# Shaping a nanobody against an archaeal blue copper domain protein

The target is a blue (type 1) copper domain-containing protein from Archaea, possibly a single domain of it: MLLLASTMIGCIGGDDDTSSETTDDDGETPQSNNVDITGFAFSPETLTISVGDTVTWTNKESATHTATADDGEFDSGNLGNGDTFSHTFTTAGTYTYYCKIHPSMTATIIVE

The starting binder is a 112-residue nanobody (VHH): EVQLVESGGGLVQAGGSLRLSCVASGITSLSDDMAWYRQPPGNERDWVATIVGDVTDYADSVKGRFTVSRDNAKNTLYLQMNSLEPEDTATYYCWDFDRRIWGQGTLVTVSS

This is the structural model for those sequences.
Amino acid sequence: MLLLASTMIGCIGGDDDTSSETTDDDGETPQSNNVDITGFAFSPETLTISVGDTVTWTNKESATHTATADDGEFDSGNLGNGDTFSHTFTTAGTYTYYCKIHPSMTATIIVE
Amino acid sequence: EVQLVESGGGLVQAGGSLRLSCVASGITSLSDDMAWYRQPPGNERDWVATIVGDVTDYADSVKGRFTVSRDNAKNTLYLQMNSLEPEDTATYYCWDFDRRIWGQGTLVTVSS
């Protein structure tokens, strides 16, 4: 696939070779499967991912937080400033979760 | 069946202090992750304080006046309530995050 000006590859026509760099196919910056904990909130509050994806939570503030699933599917334990927690979702569904320390902090992972 | 039993409630004058206790009945221990809630007469149950491992936090209305603590040797959760105000009048409940059970409640009445 011939490409001139562009930054990233496409998905059309034989998918990038290679290894190549196209325009439109490039590689746009992909959405991140990251959740930042800041402002006493999970950001994004709702994150949609595919089965098999891993989500990483990062606490960006000094207060301690948790990411704790309502139905027990995951629990980060205490996350201090800069701590991270990762969980891989292998089953489709909707997973609500919250911070145990600050129960009004709630959020959702949708796994499709 | 495991039950949480609060005690230490009663009638107290404004400005006074009370210490509430929460224990599990039977031989099981309290979980490491516990909270206190309160239900004022005619109102919904409100969060008061949380202890998750060694990390504590409080509702703004009680910060500086209430302290949650745990005595592992006695398997008891405490809520020390100082400088009580009439607005603190409520039934106080402990909550066990792991077992997802409420205590039976202890009534605190603060008279002006």

Residues are numbered sequentially along each chain, not by an antibody scheme. All structures here are computed, and the binding effects are predicted from them rather than measured.

The site consists mostly of target loops, which carry Phe40, Thr64, Asp70, Asn78 and the stretch Lys100, Ile101, His102 and Pro103. A strand contributes Tyr98.

The starting binder's CDR2 gathers Thr50, Val52 and Val55 around target Ile101 and sets Asp57 against target His102. Asp33 in CDR1 and Phe97 in CDR3 meet target Lys100. Binder Arg100 reaches target Asp70, while framework Trp47 rests on target Pro103.

Each variant makes substitutions in the incumbent, the best binder design so far, and is compared with it.

## 1. D33W

Binder Asp33 forms a salt bridge with target Lys100 but also lies near the like charge of target Asp75. On the prediction, I'd call D33W a heavy loser for binding.

The variant has no reliable pose. Losing the charge pair and adding a bulky indole probably costs more than any relief from repulsion.

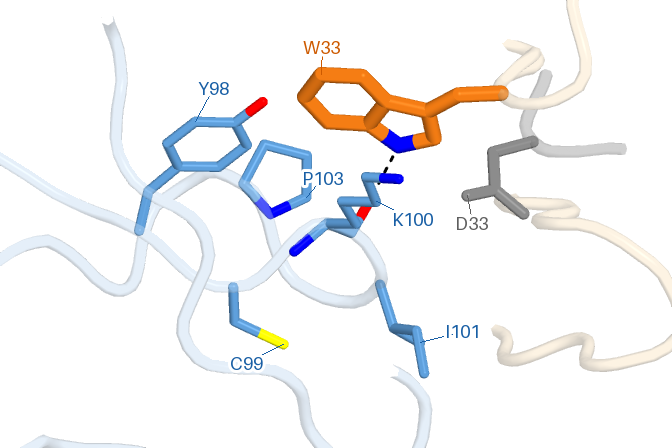
D33W is shown near target Tyr98, Lys100 and Ile101, with the old side chain gray, the new one orange and target residues blue. Throughout, dashed lines are the polar contacts of just the one model drawn; only those that persist from model to model count as bonds in the text.

## 2. F97G

Binder Phe97 lies against target Tyr98 and Lys100. With F97G, the binder is predicted to be far looser than the incumbent.

No convincing placement emerges. Glycine removes the side chain and frees the backbone, so it may both uncover the hydrocarbon stem of the target lysine and loosen CDR3.

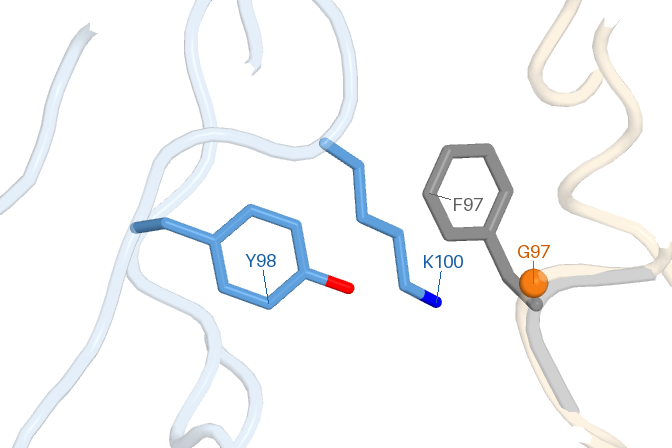
F97G is laid onto the earlier pose beside target Tyr98 and Lys100.

## 3. T28A/F97E

Thr28 in CDR1 makes no lasting target contact, while binder Phe97 touches target Tyr98 and Lys100. T28A/F97E sends computed binding sharply down from the incumbent.

The pose is uncertain. A glutamate near a lysine can look attractive, but position 97 may need to cover nonpolar surface, where a charge is costly to bury. A contribution from T28A cannot be excluded.

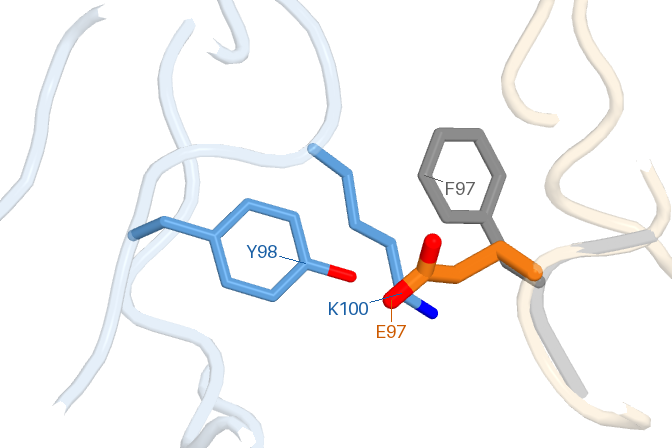
F97E is overlaid on the earlier pose with target Tyr98 and Lys100.

## 4. V52L/D57Y

Binder Val52 nestles against target Lys100 and Ile101 and makes a backbone hydrogen bond to Asn78. Binder Asp57 touches and hydrogen-bonds to target His102. With V52L/D57Y, the modelled binder may well hold the target less avidly.

The new contacts cannot be assigned with confidence. Both side chains grow, so crowding along CDR2 is plausible, as is loss of the bond to the histidine.

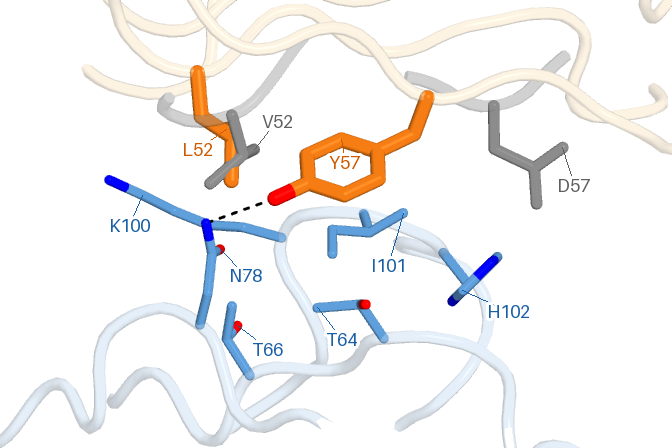
V52L/D57Y is shown among target Asn78, Lys100, Ile101 and His102.

## 5. F97V

Valine replaces the binder ring that lies on target Tyr98 and Lys100. With F97V, predicted binding improves greatly, and this variant becomes the incumbent.

Val97 keeps only the contact with target Lys100, but the surroundings change. Binder Asp98 gains a salt bridge to that lysine, binder Thr50 hydrogen-bonds to the backbone of target Ile101, and binder Val55 touches target Asn78. Binder Asp33 is also no longer close to target Asp75. A compact hydrophobic residue seems to let the whole interface seat better.

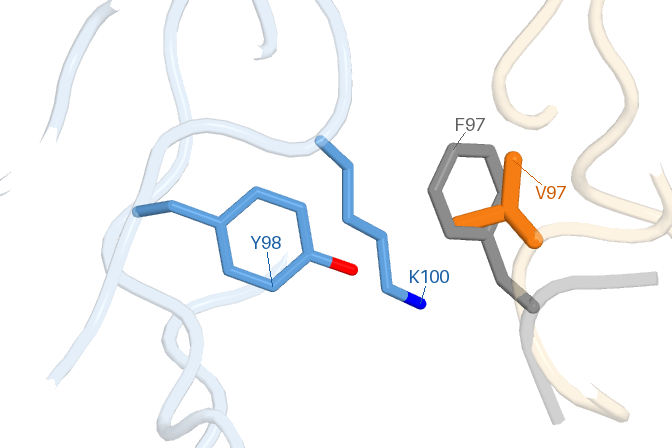
F97V is shown beside target Tyr98 and Lys100.

## 6. L30I/R100K

Leu30 in CDR1 has no regular partner on the target. Binder Arg100 leans on target Asp70 and hydrogen-bonds to its backbone. I'd call L30I/R100K a predicted winner for binding, and both substitutions are carried forward.

Ile30 likewise finds no partner. The binder's new Lys100 keeps the hydrogen bond and positive charge but loses the packing. These contacts do not explain the gain, and neither substitution can be credited alone.

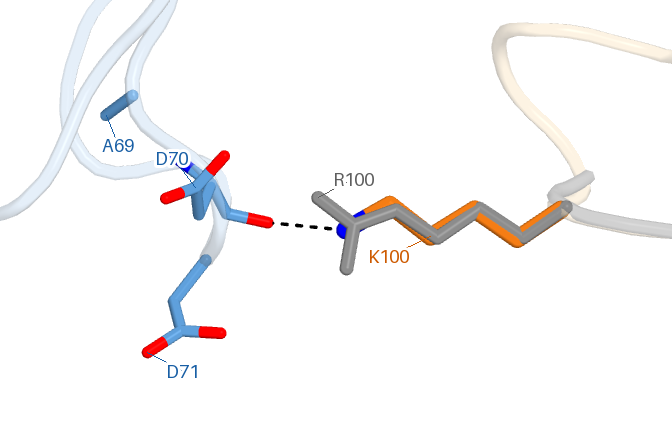
Binder R100K is shown near target Ala69, Asp70 and Asp71.

## 7. T50R/V55G

Binder Thr50 touches target Ile101 and bonds to its backbone, while binder Val55 covers target Thr64 and Ile101. The T50R/V55G binder is expected to be much looser than the incumbent.

It adopts another pose, with Arg50 against target Phe40 and Gly55 lacking any stable contact. A long, charged arginine may not fit beside target Ile101, and glycine gives up the valine's hydrophobic cover.

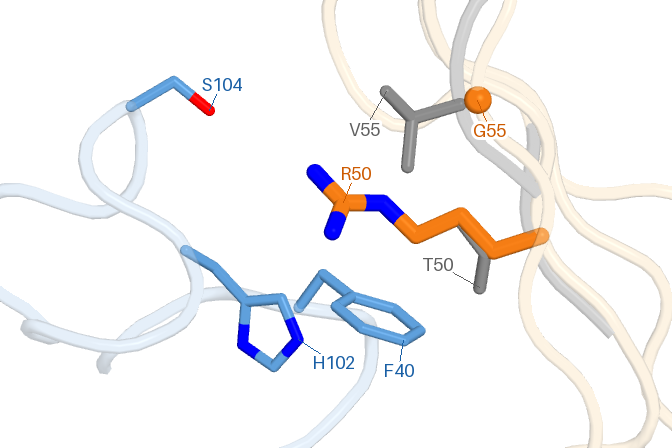
T50R/V55G is shown with target Phe40, His102 and Ser104, with the old binder laid onto the new pose.

## 8. S29F/V97F

Ser29 in CDR1 has no persistent target contact, and binder Val97 sits against target Lys100. S29F/V97F takes modelled binding far below that of the incumbent.

Phe29 finds no stable partner. Phe97 regains target Tyr98, but the hydrogen bond from binder Thr50 to target Ile101 disappears. This partly reverses variant 5 and suggests that the ring hinders seating, although S29F could also contribute. Touching more of the target locally need not help the whole interface.

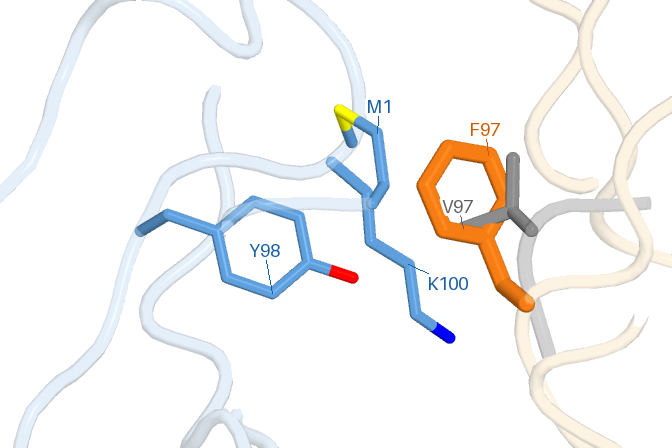
V97F is shown with target Met1, Tyr98 and Lys100.

## 9. T50A/V97I

Binder Thr50 supplies packing and a hydrogen bond at target Ile101, and binder Val97 contacts target Lys100. With T50A/V97I, the binder may well bind more avidly, according to the prediction. It becomes the incumbent.

Ala50 still touches target Ile101 without the hydrogen bond, and Ile97 stays on target Lys100. That bond therefore appears dispensable here. Isoleucine may cover the lysine's stem better, or alanine may avoid the cost of burying a hydroxyl, but the effects are not separated.

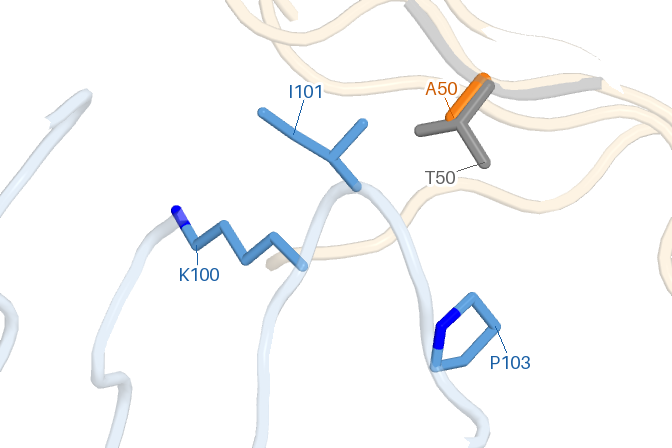
T50A is shown beside target Lys100, Ile101 and Pro103.

## 10. V55A/I97N

Binder Val55 rests on target Thr64 and Ile101, and binder Ile97 on target Lys100. With V55A/I97N, computed binding weakens severely.

There is no dependable pose to inspect. Alanine shortens one hydrophobic side chain and asparagine makes the other polar, so lost nonpolar packing is a reasonable explanation.

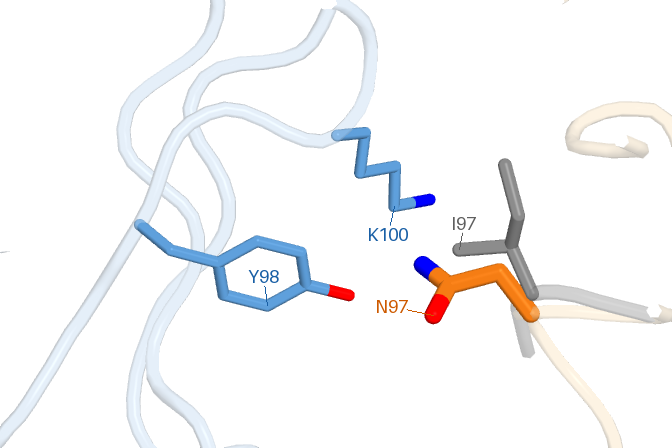
I97N is laid onto the earlier pose near target Tyr98 and Lys100.

## 11. V52A/D57N

Binder Val52 contacts target Asn78, Lys100 and Ile101, while binder Asp57 hydrogen-bonds to target His102. I'd call V52A/D57N a loser for predicted binding, by a wide margin.

Its placement is unresolved. Alanine could leave a gap against the target loop, and asparagine, though shaped like aspartate, lacks a charge that may strengthen the bond to histidine.

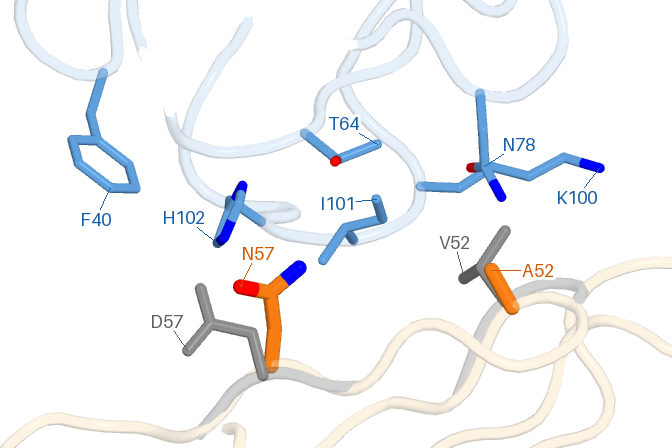
V52A/D57N is overlaid on the earlier pose with target Asn78, Lys100, Ile101 and His102.

## 12. D33S/V52I

Binder Asp33 pairs with target Lys100, and binder Val52 combines packing with a backbone bond to target Asn78. The prediction makes D33S/V52I far looser than the incumbent.

Ser33 offers the lysine a hydrogen bond in place of a salt bridge. Ile52 still touches target Lys100 and Ile101 but loses the bond to Asn78. Either change could account for the drop, even though both residues remain at the interface.

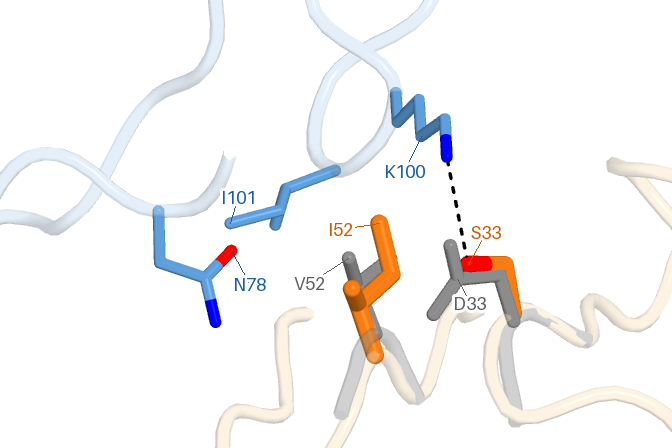
D33S/V52I is shown with target Asn78, Lys100 and Ile101.

## 13. V52L/D57N

In the incumbent, Val52 meets target Asn78, Lys100 and Ile101, and Asp57 meets target His102. V52L/D57N brings predicted binding steeply down.

No trustworthy pose results. Leucine branches farther from the backbone than valine and may fit poorly, while asparagine removes a charge. Each has appeared in another losing pair, but neither has been isolated.

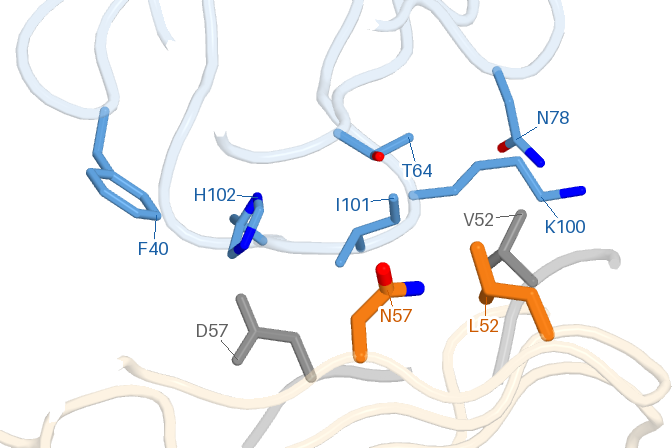
V52L/D57N is shown among target Asn78, Lys100, Ile101 and His102.

## 14. D33F/V55S

Binder Asp33 balances the charge of target Lys100, and binder Val55 lies over target Thor64 and Ile101. With D33F/V55S, the modelled binder may well bind far less avidly.

The complex has no well-defined arrangement. Phenylalanine cannot form a salt bridge and serine offers little hydrophobic surface, so each probably mismatches its part of the site.

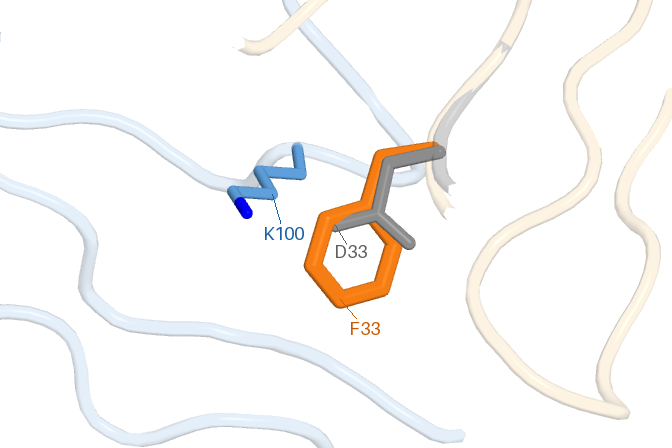
D33F is laid onto the earlier pose beside target Lys100.

## 15. D33E/D98L

Binder Asp33 and Asp98 both form salt bridges with target Lys100. With D33E/D98L, expected binding weakens greatly.

The pose changes: Glu33 hydrogen-bonds to target Ser104, and Leu98 has no consistent contact. Leucine removes a charge, and glutamate may be too long to hold the remaining one where the lysine needs it.

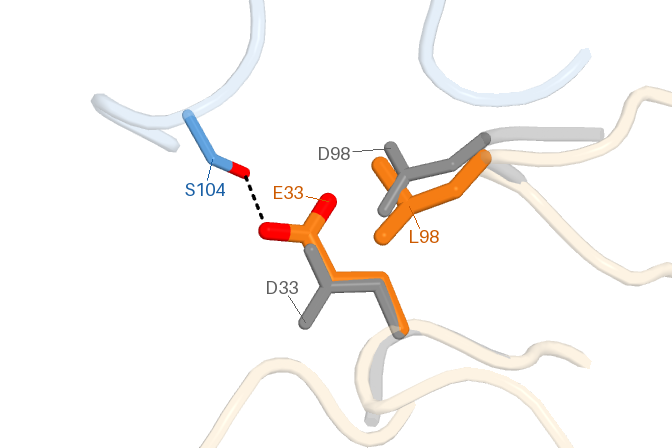
D33E/D98L is shown with target Ser104, with the old binder superposed on the new pose.

## 16. A50P/V52G

Binder Ala50 and Val52 both touch target Ile101, and the valine also engages target Lys100 and Asn78. I'd call A50P/V52G a major loser for computed binding.

The variant cannot be placed reliably. Proline restricts the backbone and removes an amide hydrogen, while glycine adds flexibility and strips away packing. Either might distort CDR2.

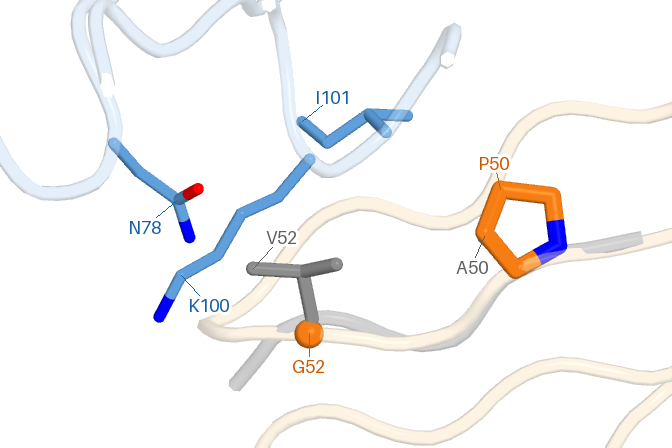
A50P/V52G is overlaid on the earlier pose with target Asn78, Lys100 and Ile101.

## 17. D33Q

Binder Asp33, a salt-bridge partner of target Lys100, becomes a longer, neutral amide. With D33Q, the binder is predicted to be much looser than the incumbent.

In an altered pose, Gln33 only grazes target Ser104. This single substitution suggests that binder Asp98 cannot maintain the arrangement without a short acidic side chain at position 33.

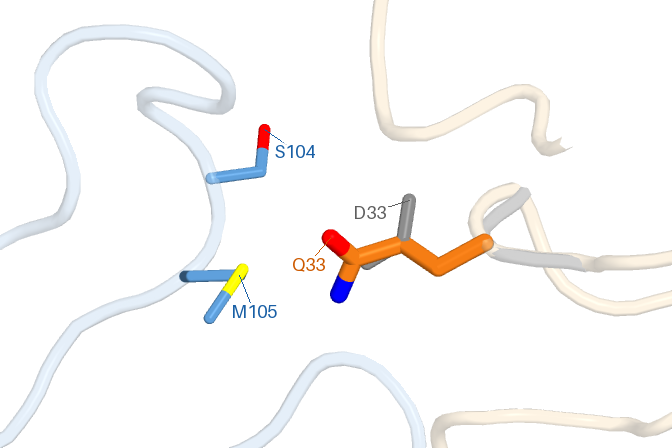
D33Q is shown near target Ser104 and Met105, with the old binder laid onto the new pose.

## 18. D33E/D98Q

The binder aspartates that pair with target Lys100 become glutamate and glutamine. D33E/D98Q puts computed binding far below the incumbent's.

The pose shifts, with Glu33 bonding to target Ser104 and Gln98 finding no lasting partner. Polar glutamine gives the same picture as leucine in variant 15, which points to the lost charge at 98, the longer side chain at 33, or both.

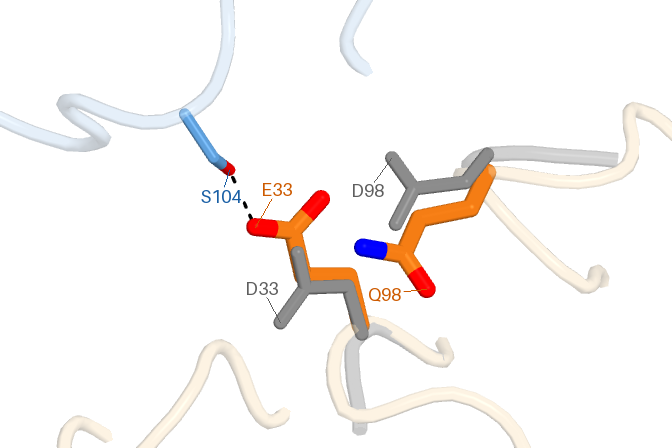
D33E/D98Q is shown with target Ser104, with the old binder superposed on the new pose.

## The resulting design

The best design is variant 9, which carries L30I/T50A/F97I/R100K relative to the start. Its interface is modelled with confidence, and it is predicted to bind far better than the starting nanobody.

Its sequence is: EVQLVESGGGLVQAGGSLRLSCVASGITSISDDMAWYRQPPGNERDWVAAIVGDVTDYADSVKGRFTVSRDNAKNTLYLQMNSLEPEDTATYYCWDIDRKIWGQGTLVTVSS

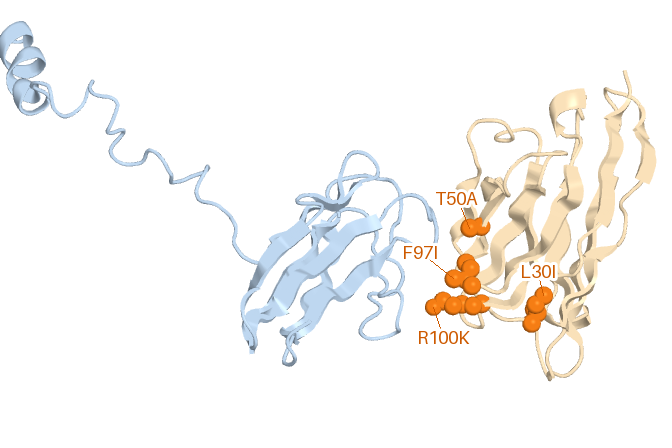
The whole final complex shows the target in pale blue, the binder in pale orange and the side chains that differ from the start as orange spheres.

## What this target wants from a binder

The predictions favor a binder that meets both the charged tip and the hydrocarbon stem of target Lys100. That means aspartates at binder positions 33 and 98, and a compact, branched hydrophobic residue, valine or isoleucine, at 97. The evidence is most direct at 33 and 97, where single substitutions have large effects.

Around target Ile101, they favor a small residue at binder position 50, alanine or threonine, and valines at 52 and 55. Binder Asp57 suits target His102, and lysine or arginine at binder position 100 can bond to the backbone of target Asp70. These preferences come from paired substitutions and are less certain. Binder Trp47 remains on target Pro103 but is never varied.

The predictions argue against replacing the aspartates around target Lys100, putting glycine, a polar group or an aromatic ring at binder position 97, and resizing the CDR2 valines. They favor a close overall fit, even at the cost of an individual contact or hydrogen bond.